# Reshaping a Nanobody Against a Competence Protein from Legionellales

Target, a competence protein from Legionellales (possibly one domain of it): MTTRVFTYILFLMSATTSLFAADVPPKINMQPAPPLINLNSASGSSLLHAVKGIGLKRAQAIIHYREHNRAFTSVGDLALVPGIGKKFVQSHWQELQKTFTAEPIKKIT

Starting binder, a nanobody numbered sequentially along the chain shown: QVQLQESGGGLVEAGGSLRLSCLGSGLVSRLHEMGWFRQAPGKEREFVASILLRFGITNYADSVKGRFTISRDNAKNTVYLQMSSLKPEDTAVYYCAGRAGNYFDVWGQGTQVTVSS

Predicted structure:
Amino acid sequence: MTTRVFTYILFLMSATTSLFAADVPPKINMQPAPPLINLNSASGSSLLHAVKGIGLKRAQAIIHYREHNRAFTSVGDLALVPGIGKKFVQSHWQELQKTFTAEPIKKIT
Amino acid sequence: QVQLQESGGGLVEAGGSLRLSCLGSGLVSRLHEMGWFRQAPGKEREFVASILLRFGITNYADSVKGRFTISRDNAKNTVYLQMSSLKPEDTAVYYCAGRAGNYFDVWGQGTQVTVSS
């Protein structure tokens, strides 16, 4: 009998703690909705001028790299592409990371 | 899953220095970028610095350029924030964050940095 009374008290106190909004994502991570250009699947025409400084030669280099090497695992992997390199990625990082993604391509069996 | 744990926060006098550490555990090989964010009372969380883990390419908020240095030790799965010339306005909770996809979606619990005048 006495045990049930303590259960009521604990249950009421727990009901006031429903403010576990810990699942609310940080405001800094508000993400844009536009579709990103996947480096692993994008056409040359989609890559061309997607970011200032990606002209025909760099767009072709991206495609050549993914076809003759491994797929991109991150947008930062553009630093490995001959004709792009680390300096380009550093100076354009804000635009690159909001323009491109490096998603795995789902294979068709 | 990846877990991040900050350390090195504390109280320091203005003009002083402090080094924050962020230890990654679990599937840390999935992260391609780690960084630091901070949140002062009553303000939005703001970007401080980040590093591309494979290439060592760094990025800084304008407010910390020349005073803060981000670095990494990939063998230890650790990223550091060396803070110098600290100001009272640098007082905040500092969060380590990791990016595996398009967003910083892995977060530490934060470490308090208090800069007294």

Every structure and every effect described here is a computer model's prediction, and none has been checked at the bench.

## 1. F104Y

The first mutant carries one replacement in CDR3, F104Y, and it is a poorer predicted binder than the parent sequence, here the starting design. Phe104 has no lasting contact with the target, and the model can't place the tyrosine version with confidence. The contacts don't explain the drop. The parent sequence stays as it was.

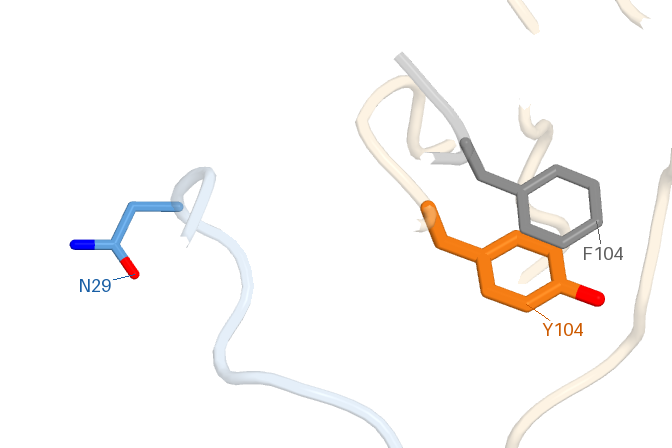
Close-up of F104Y, with the old side chain in gray, the new one in orange and the target's Asn29 in blue. These views use one predicted model apiece and draw its polar contacts as dashes; the description keeps to bonds found in a majority of the models.

## 2. L52Y

L52Y, in CDR2, makes a far poorer predicted binder. In the parent sequence, Leu52 rests against the target's Trp93. With tyrosine there, the model no longer settles on a reliable arrangement. Tyrosine is larger and carries a polar hydroxyl, so it may not fit the space that leucine fills. The parent sequence is again unchanged.

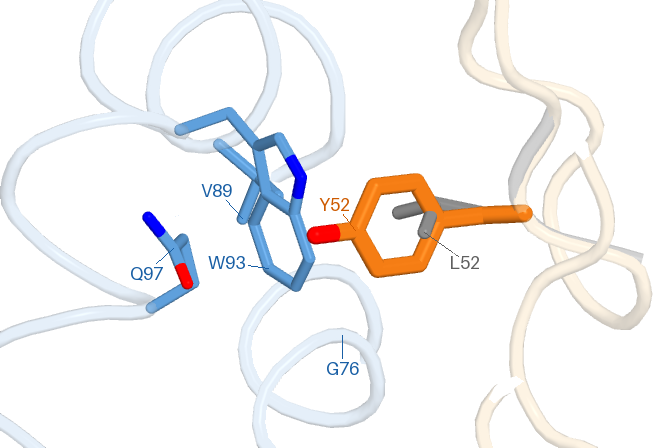
Close-up of L52Y laid onto the earlier design's pose, with the target's Trp93, Val89, Gly76 and Gln97.

## 3. F55H and Y103H

Two replacements arrive together, F55H in CDR2 and Y103H in CDR3, and the double mutant is a better predicted binder. It becomes the new parent sequence.

Phe55 sits against the target's Gly76, Asp77, Ala79 and Leu80, while its backbone hydrogen-bonds to Lys86. His55 keeps all of that, and its side chain adds hydrogen bonds to Asp77 and to the backbone of Gly76. Tyr103 touches Gln31, a contact His103 gives up. The binder also shifts, and its Arg45 loses Pro26 and Ile28. A polar ring beside Asp77 probably helps, but the two replacements were not separated.

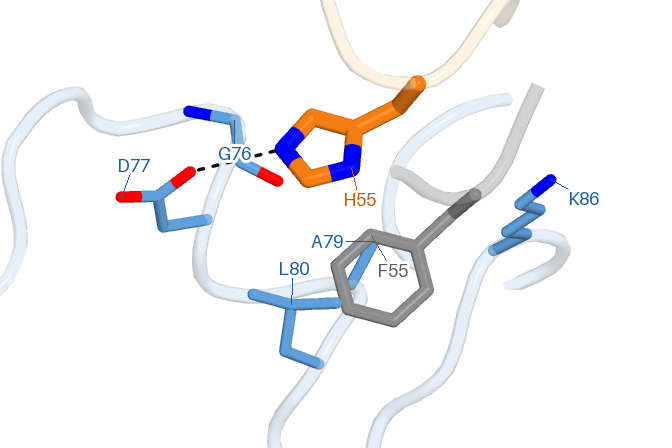
Close-up of F55H, with the target's Gly76, Asp77, Ala79, Leu80 and Lys86.

## 4. R99L and D105E

With R99L and D105E, both in CDR3, the mutant is a much poorer predicted binder, so the parent sequence stands. Arg99 packs against the target's Gln97 and hydrogen-bonds to it; Asp105 has no steady partner. The modelled pose of the double mutant is unreliable. Leucine's side chain cannot hydrogen-bond to Gln97, which may contribute, though D105E could matter too.

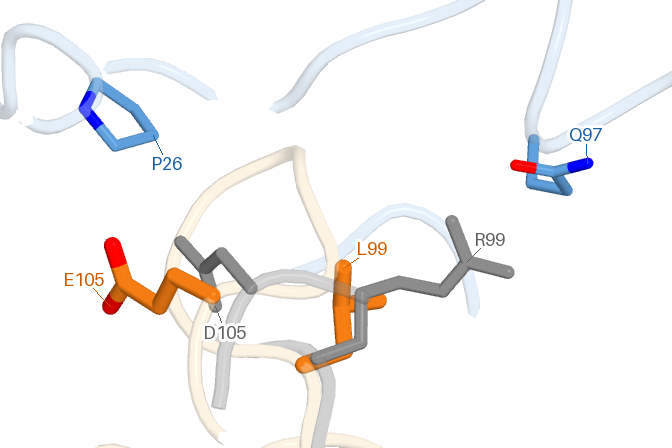
Close-up of R99L and D105E laid onto the earlier design's pose, with the target's Gln97 and Pro26.

## 5. I57D

Swapping a greasy CDR2 side chain for an acidic one, I57D yields a far poorer predicted binder. Ile57 lies against the target's Lys86, Val89 and Gln90, and no dependable pose survives the change. Aspartate could in principle attract Lys86, but a charged side chain is a poor match for Val89, and that mismatch may dominate. The parent sequence is kept.

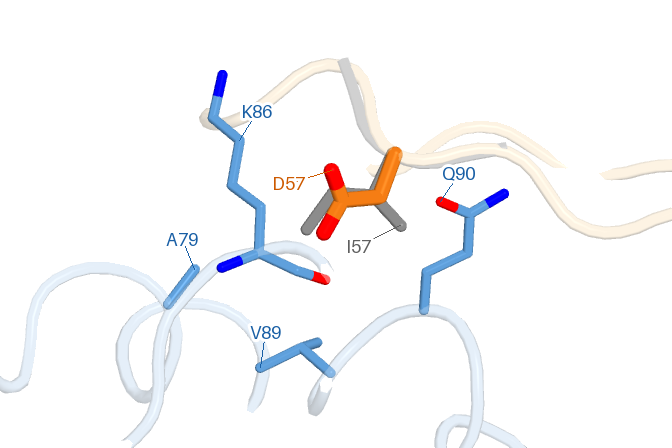
Close-up of I57D laid onto the earlier design's pose, with the target's Lys86, Val89, Gln90 and Ala79.

## 6. H32N and N59L

This mutant pairs H32N in CDR1 with N59L in CDR2, and it too is a far poorer predicted binder. In the parent sequence, the side chain of His32 hydrogen-bonds to the backbone of the target's Thr73 and touches Ser74, while Asn59 packs against Trp93. The model loses confidence in the pose when both change. Nothing here shows which replacement does the harm, and the contacts offer no clear reason. The parent sequence carries on.

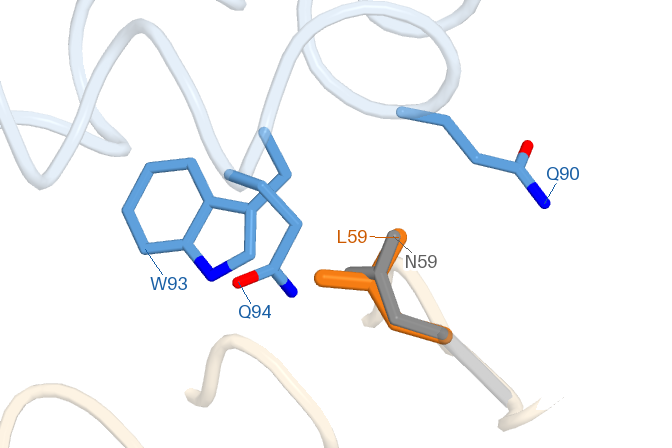
Close-up of N59L laid onto the earlier design's pose, with the target's Trp93, Gln90 and Gln94.

## 7. E33D

E33D, in CDR1, keeps the negative charge but shortens the side chain, and the result is a far poorer predicted binder. Glu33 both packs against the target's Trp93 and hydrogen-bonds to it. Aspartate leaves the model without a trustworthy pose. Since the charge is the same, the likeliest reason is reach: the shorter side chain may fall short of Trp93. The parent sequence remains.

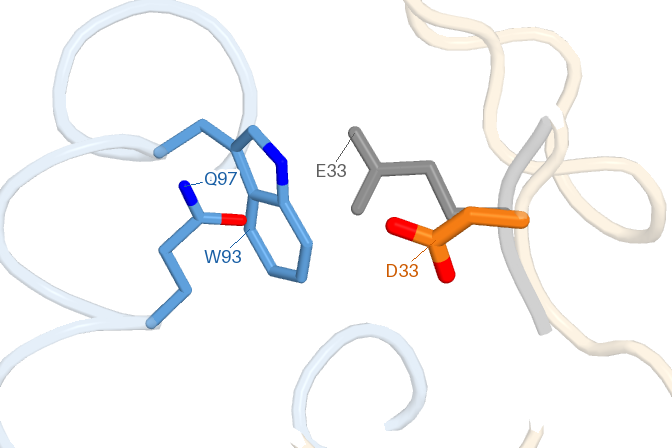
Close-up of E33D, with the target's Trp93 and Gln97.

## 8. H32Y and L52M

Combining H32Y in CDR1 with L52M in CDR2 gives another far poorer predicted binder. His32 meets the target's Thr73 and Ser74, and Leu52 meets Trp93; neither new side chain can be placed reliably. Methionine is nonpolar like leucine, so loss of greasiness is not the answer at position 52. The contacts leave the cause open, and the parent sequence is retained.

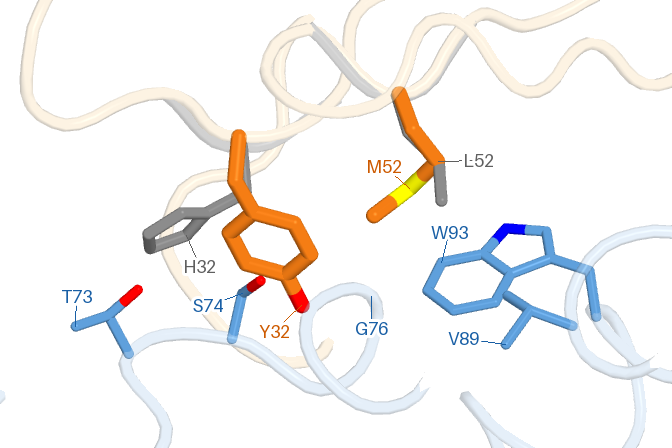
Close-up of L52M and H32Y laid onto the earlier design's pose, with the target's Trp93, Thr73, Ser74, Gly76 and Val89.

## 9. N59I

A single replacement in CDR2, N59I, produces a better predicted binder and the next parent sequence. Asn59 already lies against the target's Trp93, and Ile59 stays on the same residue, although the binder as a whole shifts somewhat. What changes is the character of the contact: a nonpolar side chain probably suits the broad aromatic surface of tryptophan better than a polar amide does.

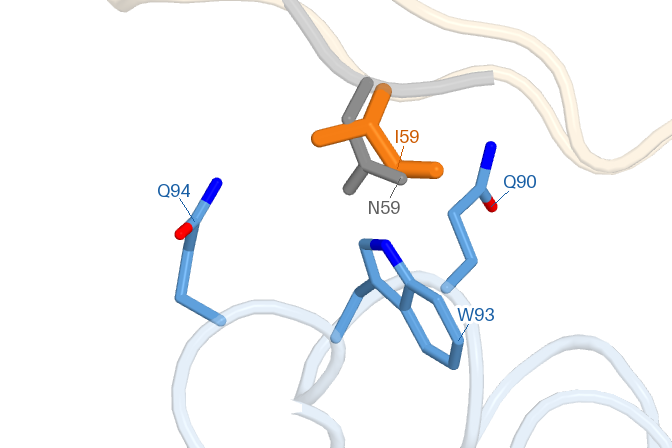
Close-up of N59I, with the target's Trp93, Gln90 and Gln94.

## 10. N102F

In CDR3, N102F turns the parent sequence into a far poorer predicted binder, and it is not carried forward. Asn102 packs against the target's Leu36, and its side chain hydrogen-bonds to Thr101 and to the backbone of Phe100. The phenylalanine version has no reliable pose. Phenylalanine's side chain is bulkier and cannot make those hydrogen bonds, a plausible reason for the loss.

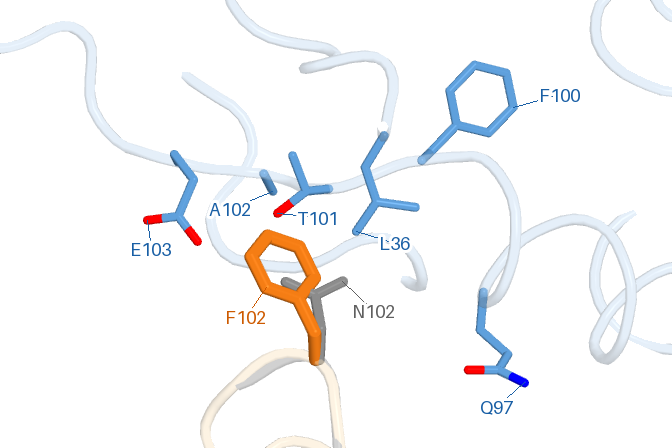
Close-up of N102F laid onto the earlier design's pose, with the target's Leu36, Phe100, Thr101, Gln97, Ala102 and Glu103.

## 11. L52F and H55I

Two CDR2 replacements, L52F and H55I, together make a far poorer predicted binder. Leu52 packs against the target's Trp93, while His55 hydrogen-bonds through its side chain to Asp77 and the backbone of Gly76. The model finds no firm pose for the pair. Isoleucine's side chain cannot form the hydrogen bonds of His55, which may be part of the problem, but L52F is not ruled out. The parent sequence holds.

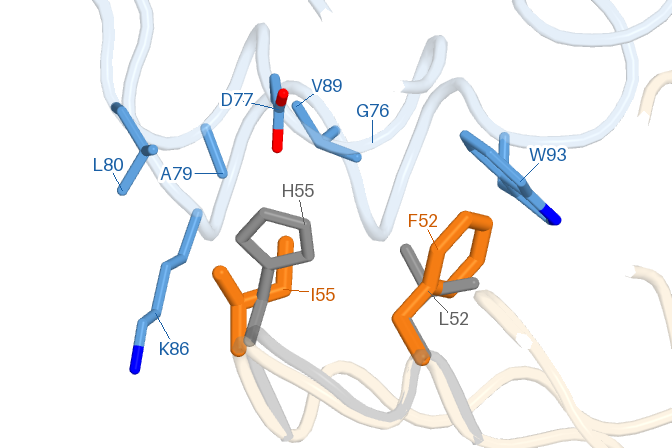
Close-up of H55I and L52F laid onto the earlier design's pose, with the target's Asp77, Gly76, Ala79, Leu80, Lys86, Val89 and Trp93.

## 12. L52M and R54N

L52M returns, now alongside R54N, also in CDR2. This mutant is a far poorer predicted binder, and the parent sequence is unchanged. Arg54 forms a salt bridge with the target's Asp77, though it also sits near the like-charged Arg70. Neutral asparagine cannot make a salt bridge, which may weaken the hold on Asp77. As the pose is uncertain and Leu52 has changed too, the blame can't be assigned.

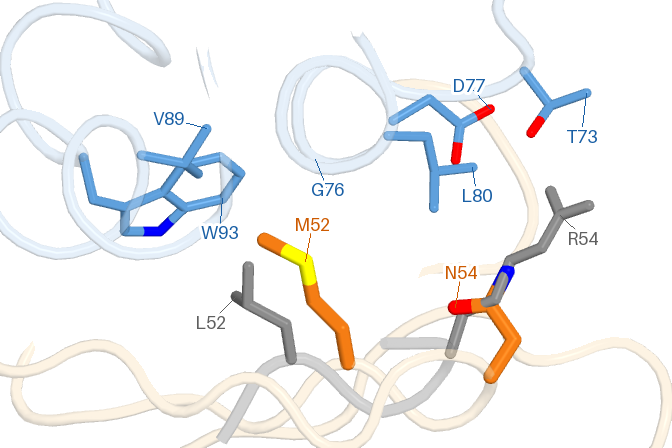
Close-up of L52M and R54N, with the target's Trp93, Asp77, Thr73, Gly76, Leu80 and Val89.

## 13. L53I

L53I, again in CDR2, is about as good a predicted binder as the parent sequence, which therefore stays in place. Neither Leu53 nor Ile53 holds a steady contact with the target, and the two side chains are alike in size and greasiness. Little change is what one would expect, even though the modelled pose moves.

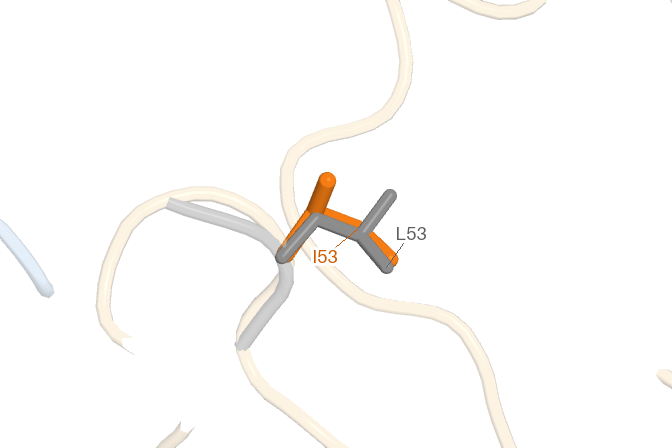
Close-up of L53I, where no target residue lies close enough to be drawn.

## 14. H32Y and N102G

The pairing of H32Y in CDR1 with N102G in CDR3 is a far poorer predicted binder. Here the new contacts can be seen. Tyr32 keeps the target's Ser74 and adds Trp93, but Gly102 only grazes Gln97, losing Leu36, Thr101 and the backbone of Phe100. Glycine has no side chain to hold them, and the gain at position 32 evidently doesn't make up for the overall loss. The parent sequence persists.

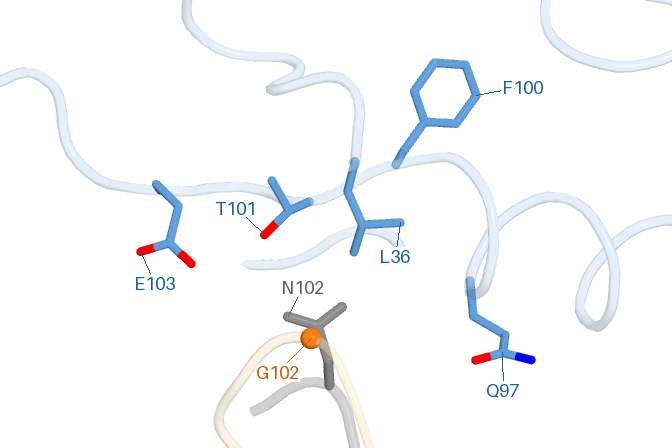
Close-up of N102G, with the target's Leu36, Gln97, Phe100, Thr101 and Glu103.

## 15. L52H and R99Y

L52H in CDR2 and R99Y in CDR3 together give a far poorer predicted binder, so neither is kept. Leu52 loses its settled place on the target's Trp93, and Arg99 its place on Gln97, as the model reaches no confident arrangement. Histidine is more polar than leucine and may suit that spot less well, but the two effects cannot be told apart.

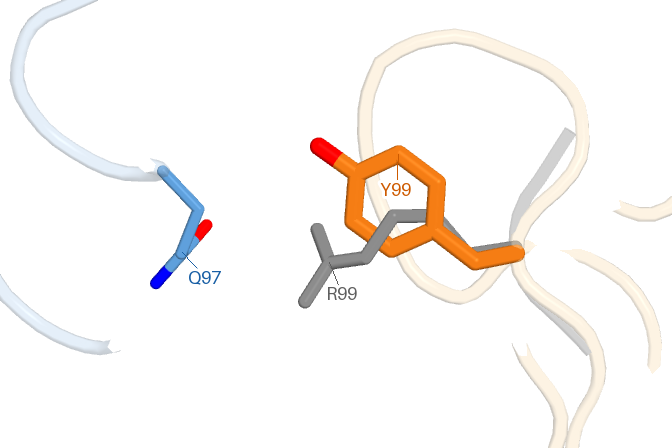
Close-up of R99Y laid onto the earlier design's pose, with the target's Gln97.

## 16. R54K and N102H

R54K in CDR2 and N102H in CDR3 combine into a better predicted binder, which becomes the parent sequence. Lys54 keeps the salt bridge with the target's Asp77 and no longer crowds the like-charged Arg70. His102 stays on Leu36 and adds Lys98. It gives up Phe100 and Thr101, but hydrogen-bonds to Gln97 through its own backbone and, from its side chain, to the backbone of Gln97. Easing the charge clash may help, yet the shares of the two replacements are unknown, and the pose shifts as well.

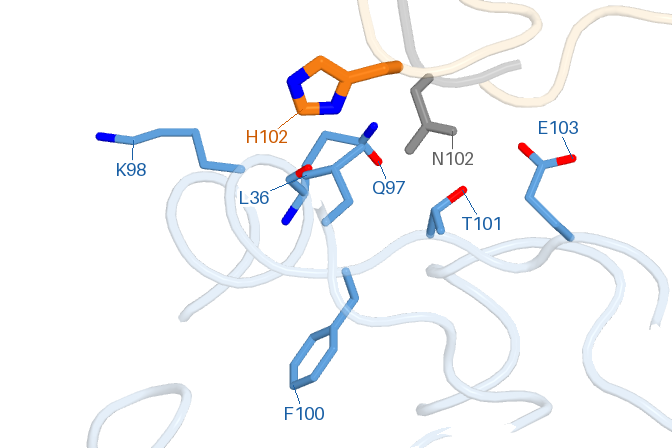
Close-up of N102H, with the target's Leu36, Gln97, Lys98, Phe100, Thr101 and Glu103.

## 17. K54Q

K54Q removes the positive charge from position 54, and the mutant is a far poorer predicted binder. Lys54 forms a salt bridge with the target's Asp77; glutamine, being neutral, cannot, and the modelled pose becomes unreliable. As the only replacement made, it points to the charge as the feature that matters. The parent sequence stays.

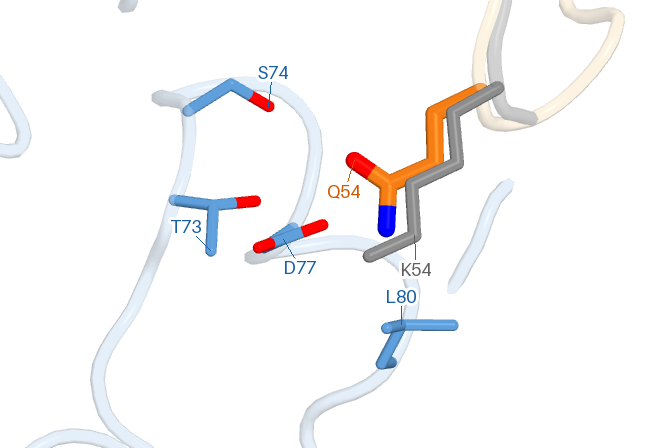
Close-up of K54Q laid onto the earlier design's pose, with the target's Asp77, Thr73, Ser74 and Leu80.

## The best design

The mutant from section 16 finishes as the best, a far better predicted binder than the starting design, with moderate confidence in its modelled interface. It carries R54K, F55H, N59I, N102H and Y103H: QVQLQESGGGLVEAGGSLRLSCLGSGLVSRLHEMGWFRQAPGKEREFVASILLKHGITIYADSVKGRFTISRDNAKNTVYLQMSSLKPEDTAVYYCAGRAGHHFDVWGQGTQVTVSS

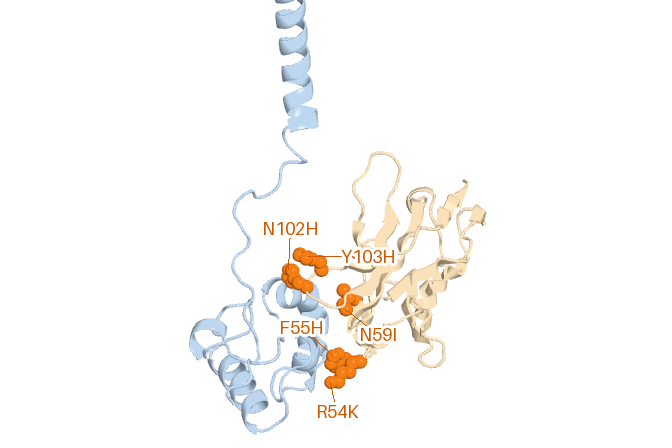
The whole final complex, with the target in pale blue, the binder in pale orange and the side chains that differ from the start as orange spheres.

## What this target wants from a binder

The predictions favor building around the target's Trp93. Binder position 59 does better there with nonpolar isoleucine than with asparagine, and position 33 wants the full length of glutamate. Position 52 is best left as leucine: tyrosine fails alone, and methionine, phenylalanine and histidine all appear in failed pairs.

Around Asp77, the predictions favor a positive charge at position 54, with lysine in the best design and neutral glutamine clearly worse. Histidine at 55 looks well suited beside it, although it arrived with Y103H. Position 57 should stay greasy against Val89, avoiding aspartate.

Near Leu36 and Gln97, position 102 wants a polar side chain that can hydrogen-bond. Histidine sits in the best design, phenylalanine fails alone, and glycine fails in a pair. Arginine at 99 and histidine at 32 are the cautious choices, since their replacements were only tried, and failed, in combinations. Position 104 is worth leaving as phenylalanine even without a steady target contact, while position 53 seems to tolerate a swap between leucine and isoleucine.